# Nanobody design against UPF0102 protein GXZ67_06190

Target, UPF0102 protein GXZ67_06190 from a Clostridiaceae bacterium: MNSIEIGIHSEQAVSDYLSRQGYVLLARNLRFHNAGELDLVFLFMRRIVIVEVKSRRASCRYGDAIEAVDSAKKMRIYSAAKRLAHRNGLESCEFCFIVACVTHDRIGNAQKIKISTF

Starting nanobody, numbered sequentially rather than by an antibody scheme: QVQLQESGGGLVQAGGSLRLSCAASRSLSSFDELNWYRQPPGMQRELVATITSNGVTNYADSVKGRFTISRDRARNTVYLQMNSLKPEDTGVYYCNALRWNYGIGKLSDYWGQGTQVTVSS

Predicted complex (target, then binder):
């Protein structure tokens, strides 16, 4: 499975996982002109939850469960989220930002998902 | 236009039970979240319980194990069963519904008028 296919499977796995937790999917791969892109956008308990999805192989290094989103990426995500809030009338909603790290096996199957806020 | 009407509030002794009802003027399947909030005297409104369109429930820590949210889709009614009531559960309880309208990209936020719950010691 190539990297594009792994990325698609990772996003779907995260979406399925969060949906089973009661998160309501609002949008996928939402792009904003002159700003960033949002991988997954959910509604949960009156909050707008922005999810950045990362894929990692199971053979990756010991210890670290979740890699941080770098500062430049964070700024693009925040900019896109601000655009979303303005365009869709969501300024009164709380926004939550999470990274979901999907570990997959050598054939591309999702093994586990770890979540952290940023 | 959506209308939510709460009922079932009242005065109850500590340790007692109440069942709140919220009748909706639209099918419950049209909402993404159905919530109960409460506003204790002199405090801000706080989330008590949530049921999502796929039936997942969530509760505030202060009510877990004592309160149960449920729904009856045939009657367009959301319930809050409140057991083992404590004086700190006193407040106005509000039914709330959220709908994401994909057609216009807006979040609709509907509230009932509230029903008073008073728990005496």
């Amino acid at each position: 499975m190539n990297s594009i296919e792994i990325g698609i499977h990772s996003e779907q796995a995260v979406s399925d996982y969060l949906s089973r937790q009661g998160y309501v999917l609002l949008a996928r791969n939402l792009r904003f002109h002159n700003a960033g892109e949002l991988d997954l956008v959910f509604l949960f308990m009156r909050r707008i939850v922005i999810v950045e999805v990362k894929s990692r192989r199971a053979s990756c290094r010991y210890g670290d469960a979740i890699e941080a989103v770098d500062s430049a990426k964070k700024m693009r995500i925040y900019s896109a989220a601000k655009r979303l809030a303005h365009r869709n009338g969501l300024e009164s909603c709380e926004f939550c930002f999470i990274v979901a790290c999907v570990t997959h096996d050598r054939i591309g199957n999702a093994q586990k998902i770890k979540i952290s806020t940023f | 236009q959506v209308q939510l009407q709460e009922s079932g509030g009242g005065l109850v002794q500590a340790g007692g039970s109440l069942r709140l009802s919220c009748a909706a003027s639209r099918s419950l399947s049209s909402f993404d979240e159905l919530n109960w909030y409460r506003q204790p005297p002199g405090m801000q409104r706080e989330l008590v319980a949530t049921i999502t369109s796929n039936g997942v429930t969530n509760y505030a820590d202060s009510v877990k194990g004592r309160f149960t949210i449920s729904r009856d889709r045939a009657r367009n009614t959301v319930y809050l069963q409140m057991n083992s009531l404590k004086p700190e559960d006193t407040g106005v309880y509000y039914c709330n519904a959220l709908r994401w309208n994909y057609g216009i990209g807006k979040l609709s936020d509907y509230w009932g008028q509230g029903t008073q719950v008073t728990v005496s010691s």

All structures and outcomes here are computed predictions, and none has been tested in the laboratory.

1. Asn96Trp+Asp109Gln ranks far lower than the starting nanobody, which remains the template, the best design so far. Both CDR3 residues originally engage target Arg46, Asn96 through a hydrogen bond and Asp109 through a salt bridge. The mutant cannot be placed reliably on the target. Lost charge pairing or the bulk of tryptophan could be responsible.

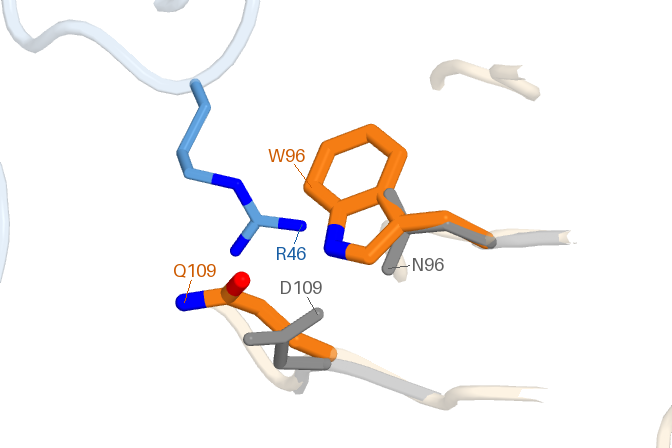
Asn96Trp+Asp109Gln laid onto the template's pose beside target Arg46, with old side chains gray, new ones orange and target residues blue. These views use one predicted model apiece and draw its polar contacts as dashes; a bond that most other predictions lack is treated as absent in the text.

2. Val56His+Tyr102Val also ranks far lower. In the template, Val56 in CDR2 rests against target Gln21 and Gly22, while Tyr102 in CDR3 touches target Leu26 and hydrogen-bonds to the backbone of target Leu25. The mutant has no dependable binding mode, and the effects of the two edits cannot be separated.

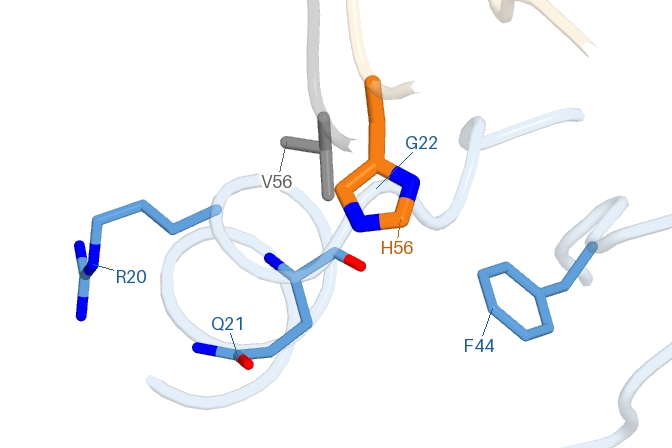
Val56His with target Arg20, Gln21, Gly22 and Phe44.

3. With Thr52Arg+Tyr102Phe, the design ranks far lower than the template. Thr52 in CDR2 lies against target Gly22, where a long, charged arginine may not fit. Phenylalanine keeps the ring of binder Tyr102 but lacks its hydroxyl. The mutant's placement is too uncertain to show which change matters.

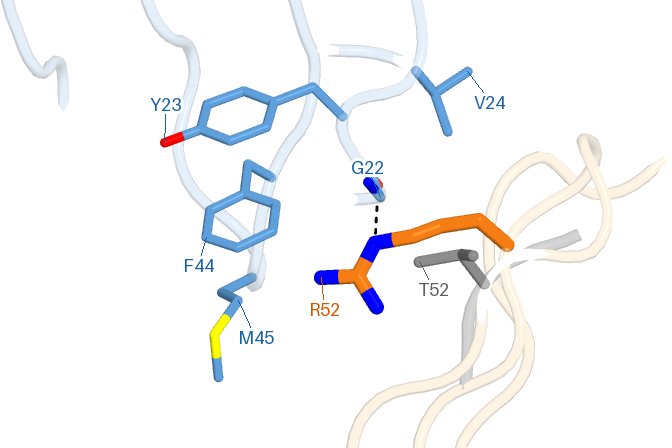
Thr52Arg with target Gly22, Tyr23, Val24, Phe44 and Met45.

4. Leu98Pro ranks far lower and is dropped. Leu98 in CDR3 sits against target Leu43 and Arg46, whereas the mutant yields no trustworthy complex. Proline restricts the backbone and removes an amide hydrogen, so it may distort the base of the loop.

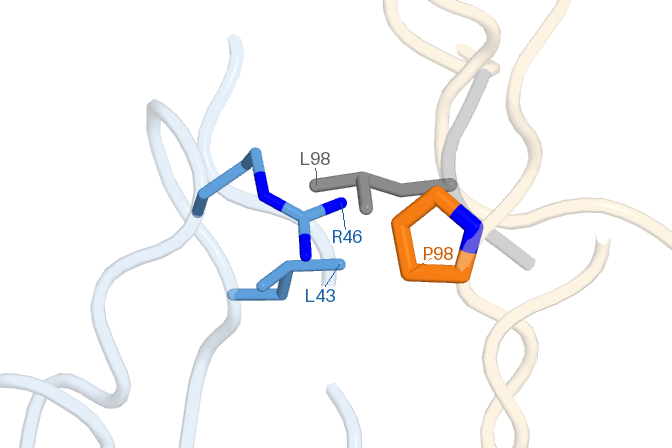
Leu98Pro beside target Leu43 and Arg46.

5. Thr50Ile ranks about level with the template and is not kept. Thr50 in CDR2 only grazes target Met45, and isoleucine makes fuller contact with it. A nonpolar side chain is a natural partner for methionine, but the added contact brings no evident benefit.

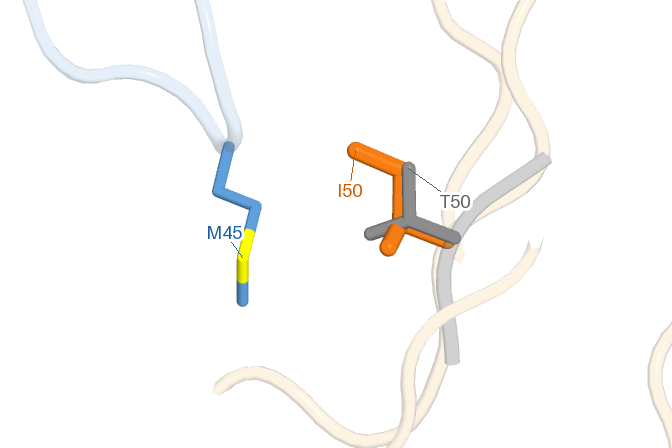
Thr50Ile beside target Met45.

6. Asp32Ile ranks higher and becomes the template. Asp32 in CDR1 lies against target Val24, while isoleucine reaches both Val24 and Leu43 on the target's strands. Binder Trp100 also gains a hydrogen bond to the backbone of target Leu26. This hydrophobic surface probably suits an aliphatic side chain better than a carboxylate, which is costly to remove from water.

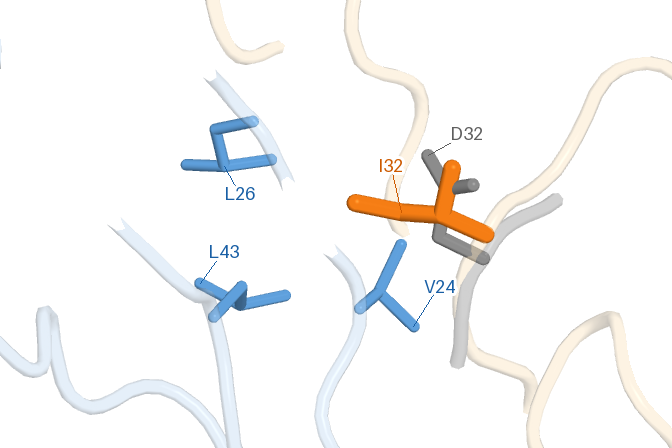
Asp32Ile with target Val24, Leu26 and Leu43.

7. Glu33Gln ranks higher, joining Ile32 in the template. This CDR1 residue keeps its contact with target Leu43 and its hydrogen bond to the backbone of target Met45, and now also nestles against that methionine. Nearby, binder Val56 reaches target Arg20, and binder Asn58 gains contact with target Phe44 and a hydrogen bond to the backbone of target Gln21. Hydrogen bonds from binder Tyr37 to target Arg46 and from binder Asn54 to the backbone of target Ser19 are lost. A neutral amide may be easier to bury here than an acid.

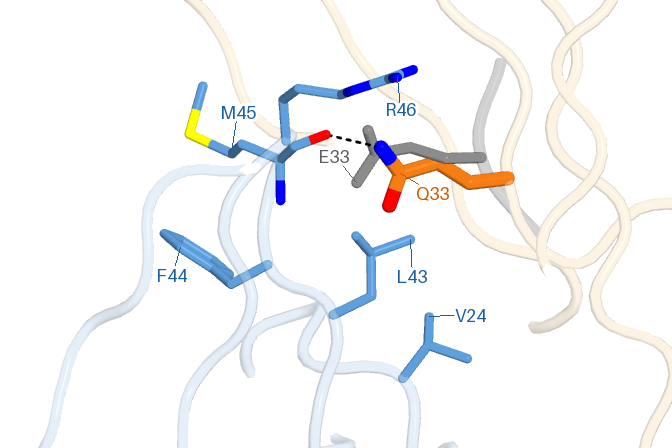
Glu33Gln with target Val24, Leu43, Phe44, Met45 and Arg46.

8. Tyr59Asn leaves the ranking essentially unchanged, so the template stands. Both side chains at this CDR2 position make only glancing contact with target Met45, which fits a marginal role in the interface.

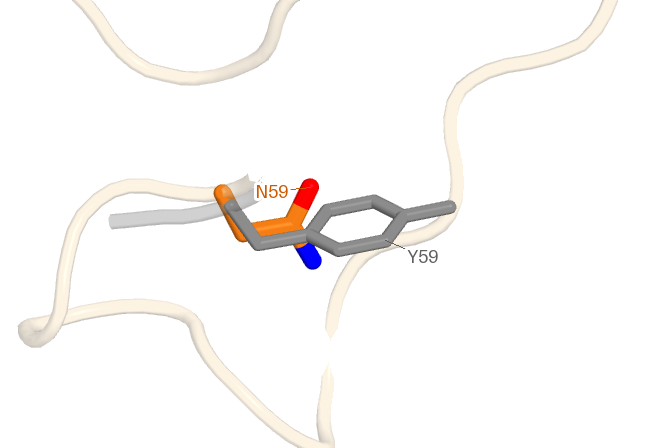
Tyr59Asn, with no target residue close enough to be drawn.

9. Leu98Val ranks about the same as the template and is not adopted. In this template Leu98 only brushes target Leu43 and Arg46, and valine does likewise. Tolerance of a shorter side chain suggests that the trouble with proline in mutant 4 lies in the backbone.

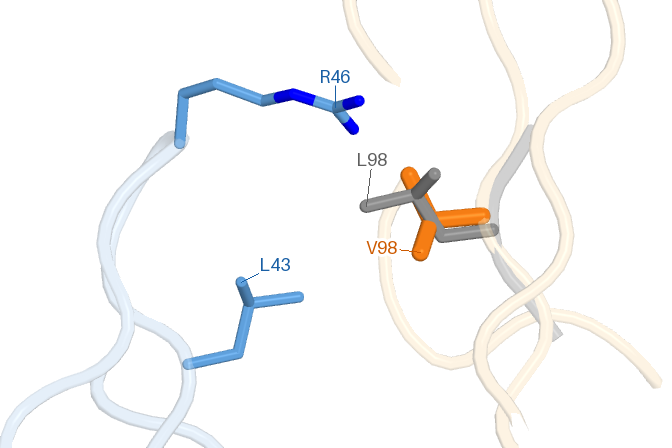
Leu98Val beside target Leu43 and Arg46.

10. The Trp100Ile mutant ranks far lower. Trp100 in CDR3 spreads over target Leu26, Asn88 and Leu90 and hydrogen-bonds to the Leu26 backbone. With isoleucine, no reliable docking is predicted. Hydrophobicity alone seems insufficient, and the site probably needs the broad indole ring, its hydrogen-bond donor, or both.

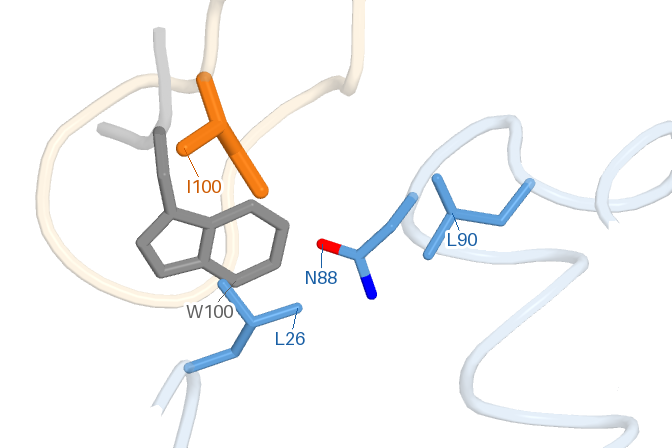
Trp100Ile with target Leu26, Asn88 and Leu90.

11. Ile32Asp, a return to the starting residue, ranks far lower. The template's Ile32 covers target Val24 and Leu43, and without it the nanobody's position becomes uncertain. This supports a preference for a nonpolar residue here. The contacts do not explain why Asp32 allows a defined complex next to the original Glu33 but not next to Gln33.

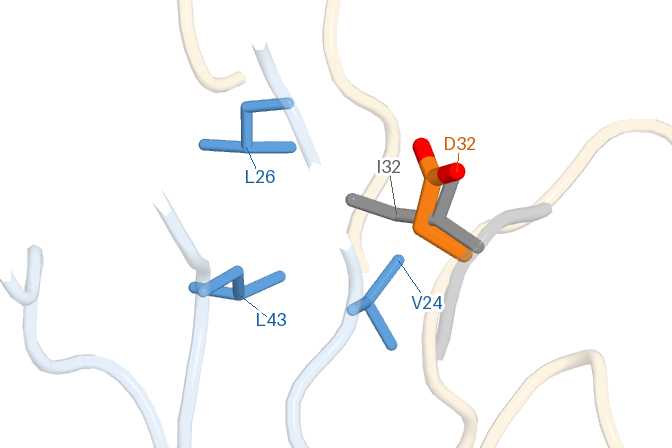
Ile32Asp with target Val24, Leu26 and Leu43.

12. Gly105Leu ranks higher and is carried forward. The CDR3 backbone at this position keeps its hydrogen bond to target Asn88, and the new side chain reaches target Leu30. The gain plausibly comes from leucine-to-leucine packing that glycine cannot supply.

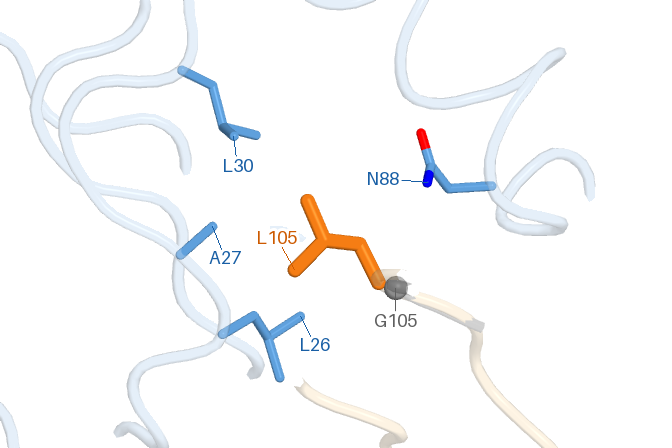
Gly105Leu with target Leu26, Ala27, Leu30 and Asn88.

13. Lys106Arg ranks roughly even with the template, which keeps lysine. Lys106 in CDR3 hardly meets target Asn88, while arginine donates a hydrogen bond to the backbone of target Arg87. That bond may do little more than replace one with water.

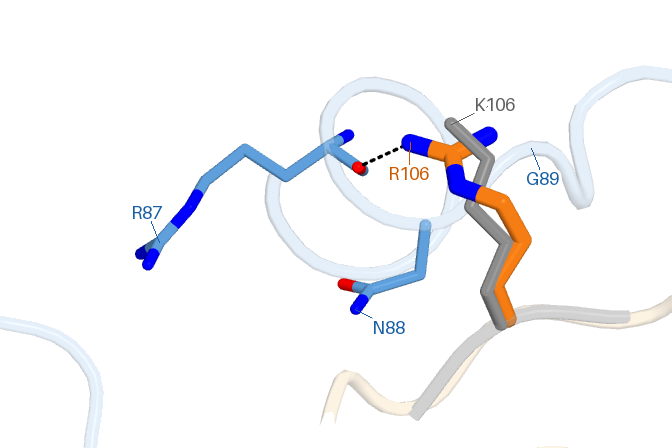
Lys106Arg with target Arg87, Asn88 and Gly89.

14. The ranking hardly moves with Ile104Gln, and the edit is left out. Either residue at this CDR3 position hydrogen-bonds to target Asn88 through its own backbone, which probably explains why the side chain matters little.

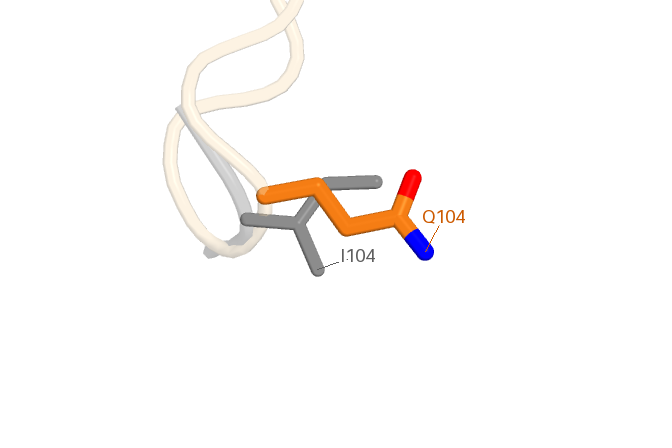
Ile104Gln, with no target residue near enough to be shown.

15. Trp100Glu+Leu105Phe ranks far lower, leaving the template unchanged. Glu100 scarcely reaches target Leu26, giving up tryptophan's hydrogen bond and its packing against target Leu26 and Leu90. Phe105 trades contact with target Leu30 and the hydrogen bond to target Asn88 for packing against target Leu26, Leu84, Asn88 and Leu90. Binder Tyr102 also loses hold of target Leu25 and Leu26. Mutant 10 makes the missing tryptophan a likely cause, although Leu105Phe is not tested alone.

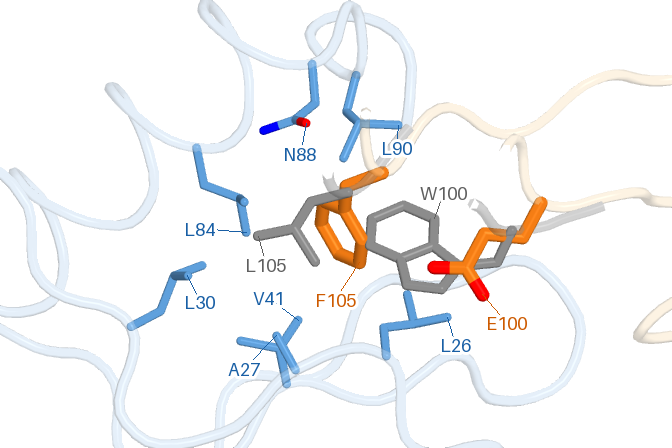
Trp100Glu+Leu105Phe with target Leu26, Ala27, Leu30, Val41, Leu84, Asn88 and Leu90.

16. Tyr102Pro+Lys106Glu ranks higher and becomes the template. Pro102 loses tyrosine's hydrogen bond to the backbone of target Leu25 and only skims target Leu26. Glu106 lies against target Asn88 and hydrogen-bonds to it, where lysine makes little contact. Binder Leu105 loses its backbone hydrogen bond to target Asn88 but gains contact with target Leu84 and Arg87, and the backbone of binder Ile104 now bonds to that arginine. Proline may reshape CDR3 while glutamate secures it, but neither edit can be credited alone.

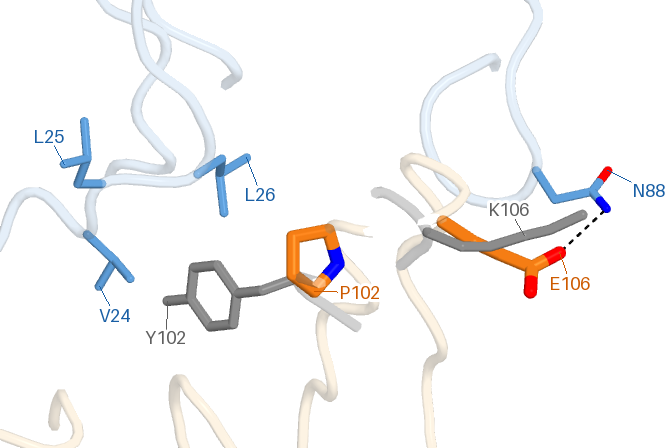
Tyr102Pro+Lys106Glu with target Val24, Leu25, Leu26 and Asn88.

The best design overall is mutant 16, which carries Asp32Ile+Glu33Gln+Tyr102Pro+Gly105Leu+Lys106Glu. It ranks far higher than the starting nanobody, and its interface is predicted with confidence.

Final sequence: QVQLQESGGGLVQAGGSLRLSCAASRSLSSFIQLNWYRQPPGMQRELVATITSNGVTNYADSVKGRFTISRDRARNTVYLQMNSLKPEDTGVYYCNALRWNPGILELSDYWGQGTQVTVSS

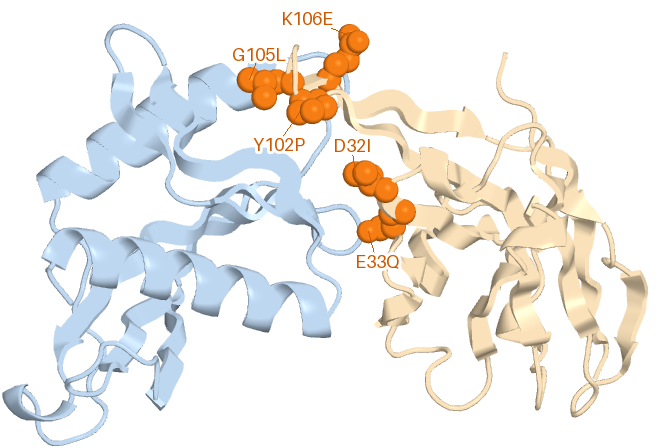
The whole final complex, with the target pale blue, the binder pale orange and side chains that differ from the start as orange spheres.

In a binder for this target, the predictions favor nonpolar side chains over its hydrophobic surface, supported by hydrogen bonds to its backbone. The clearest preferences are isoleucine at binder position 32 against target Val24, a neutral amide at 33 beside target Leu43 and Met45, tryptophan at 100 over target Leu26 and Leu90, and leucine at 105 against target Leu30. Proline at 102 and glutamate at 106 are favored as a pair.

The modelled interface also uses binder Leu47, Thr50, Thr52, Val56 and Asn58 around target Gly22 and Met45, binder Leu107 against target Leu90, and a salt bridge from binder Asp109 to target Arg46. No single edit shows these to be essential. The edits Thr50Ile, Tyr59Asn, Leu98Val, Ile104Gln and Lys106Arg make little difference.

The predictions argue against an acid at binder position 32, proline at 98, and replacing Trp100. With less certainty, because they appear only in paired edits, they also disfavor larger residues at 52, 56 or 96 and loss of the negative charge at 109.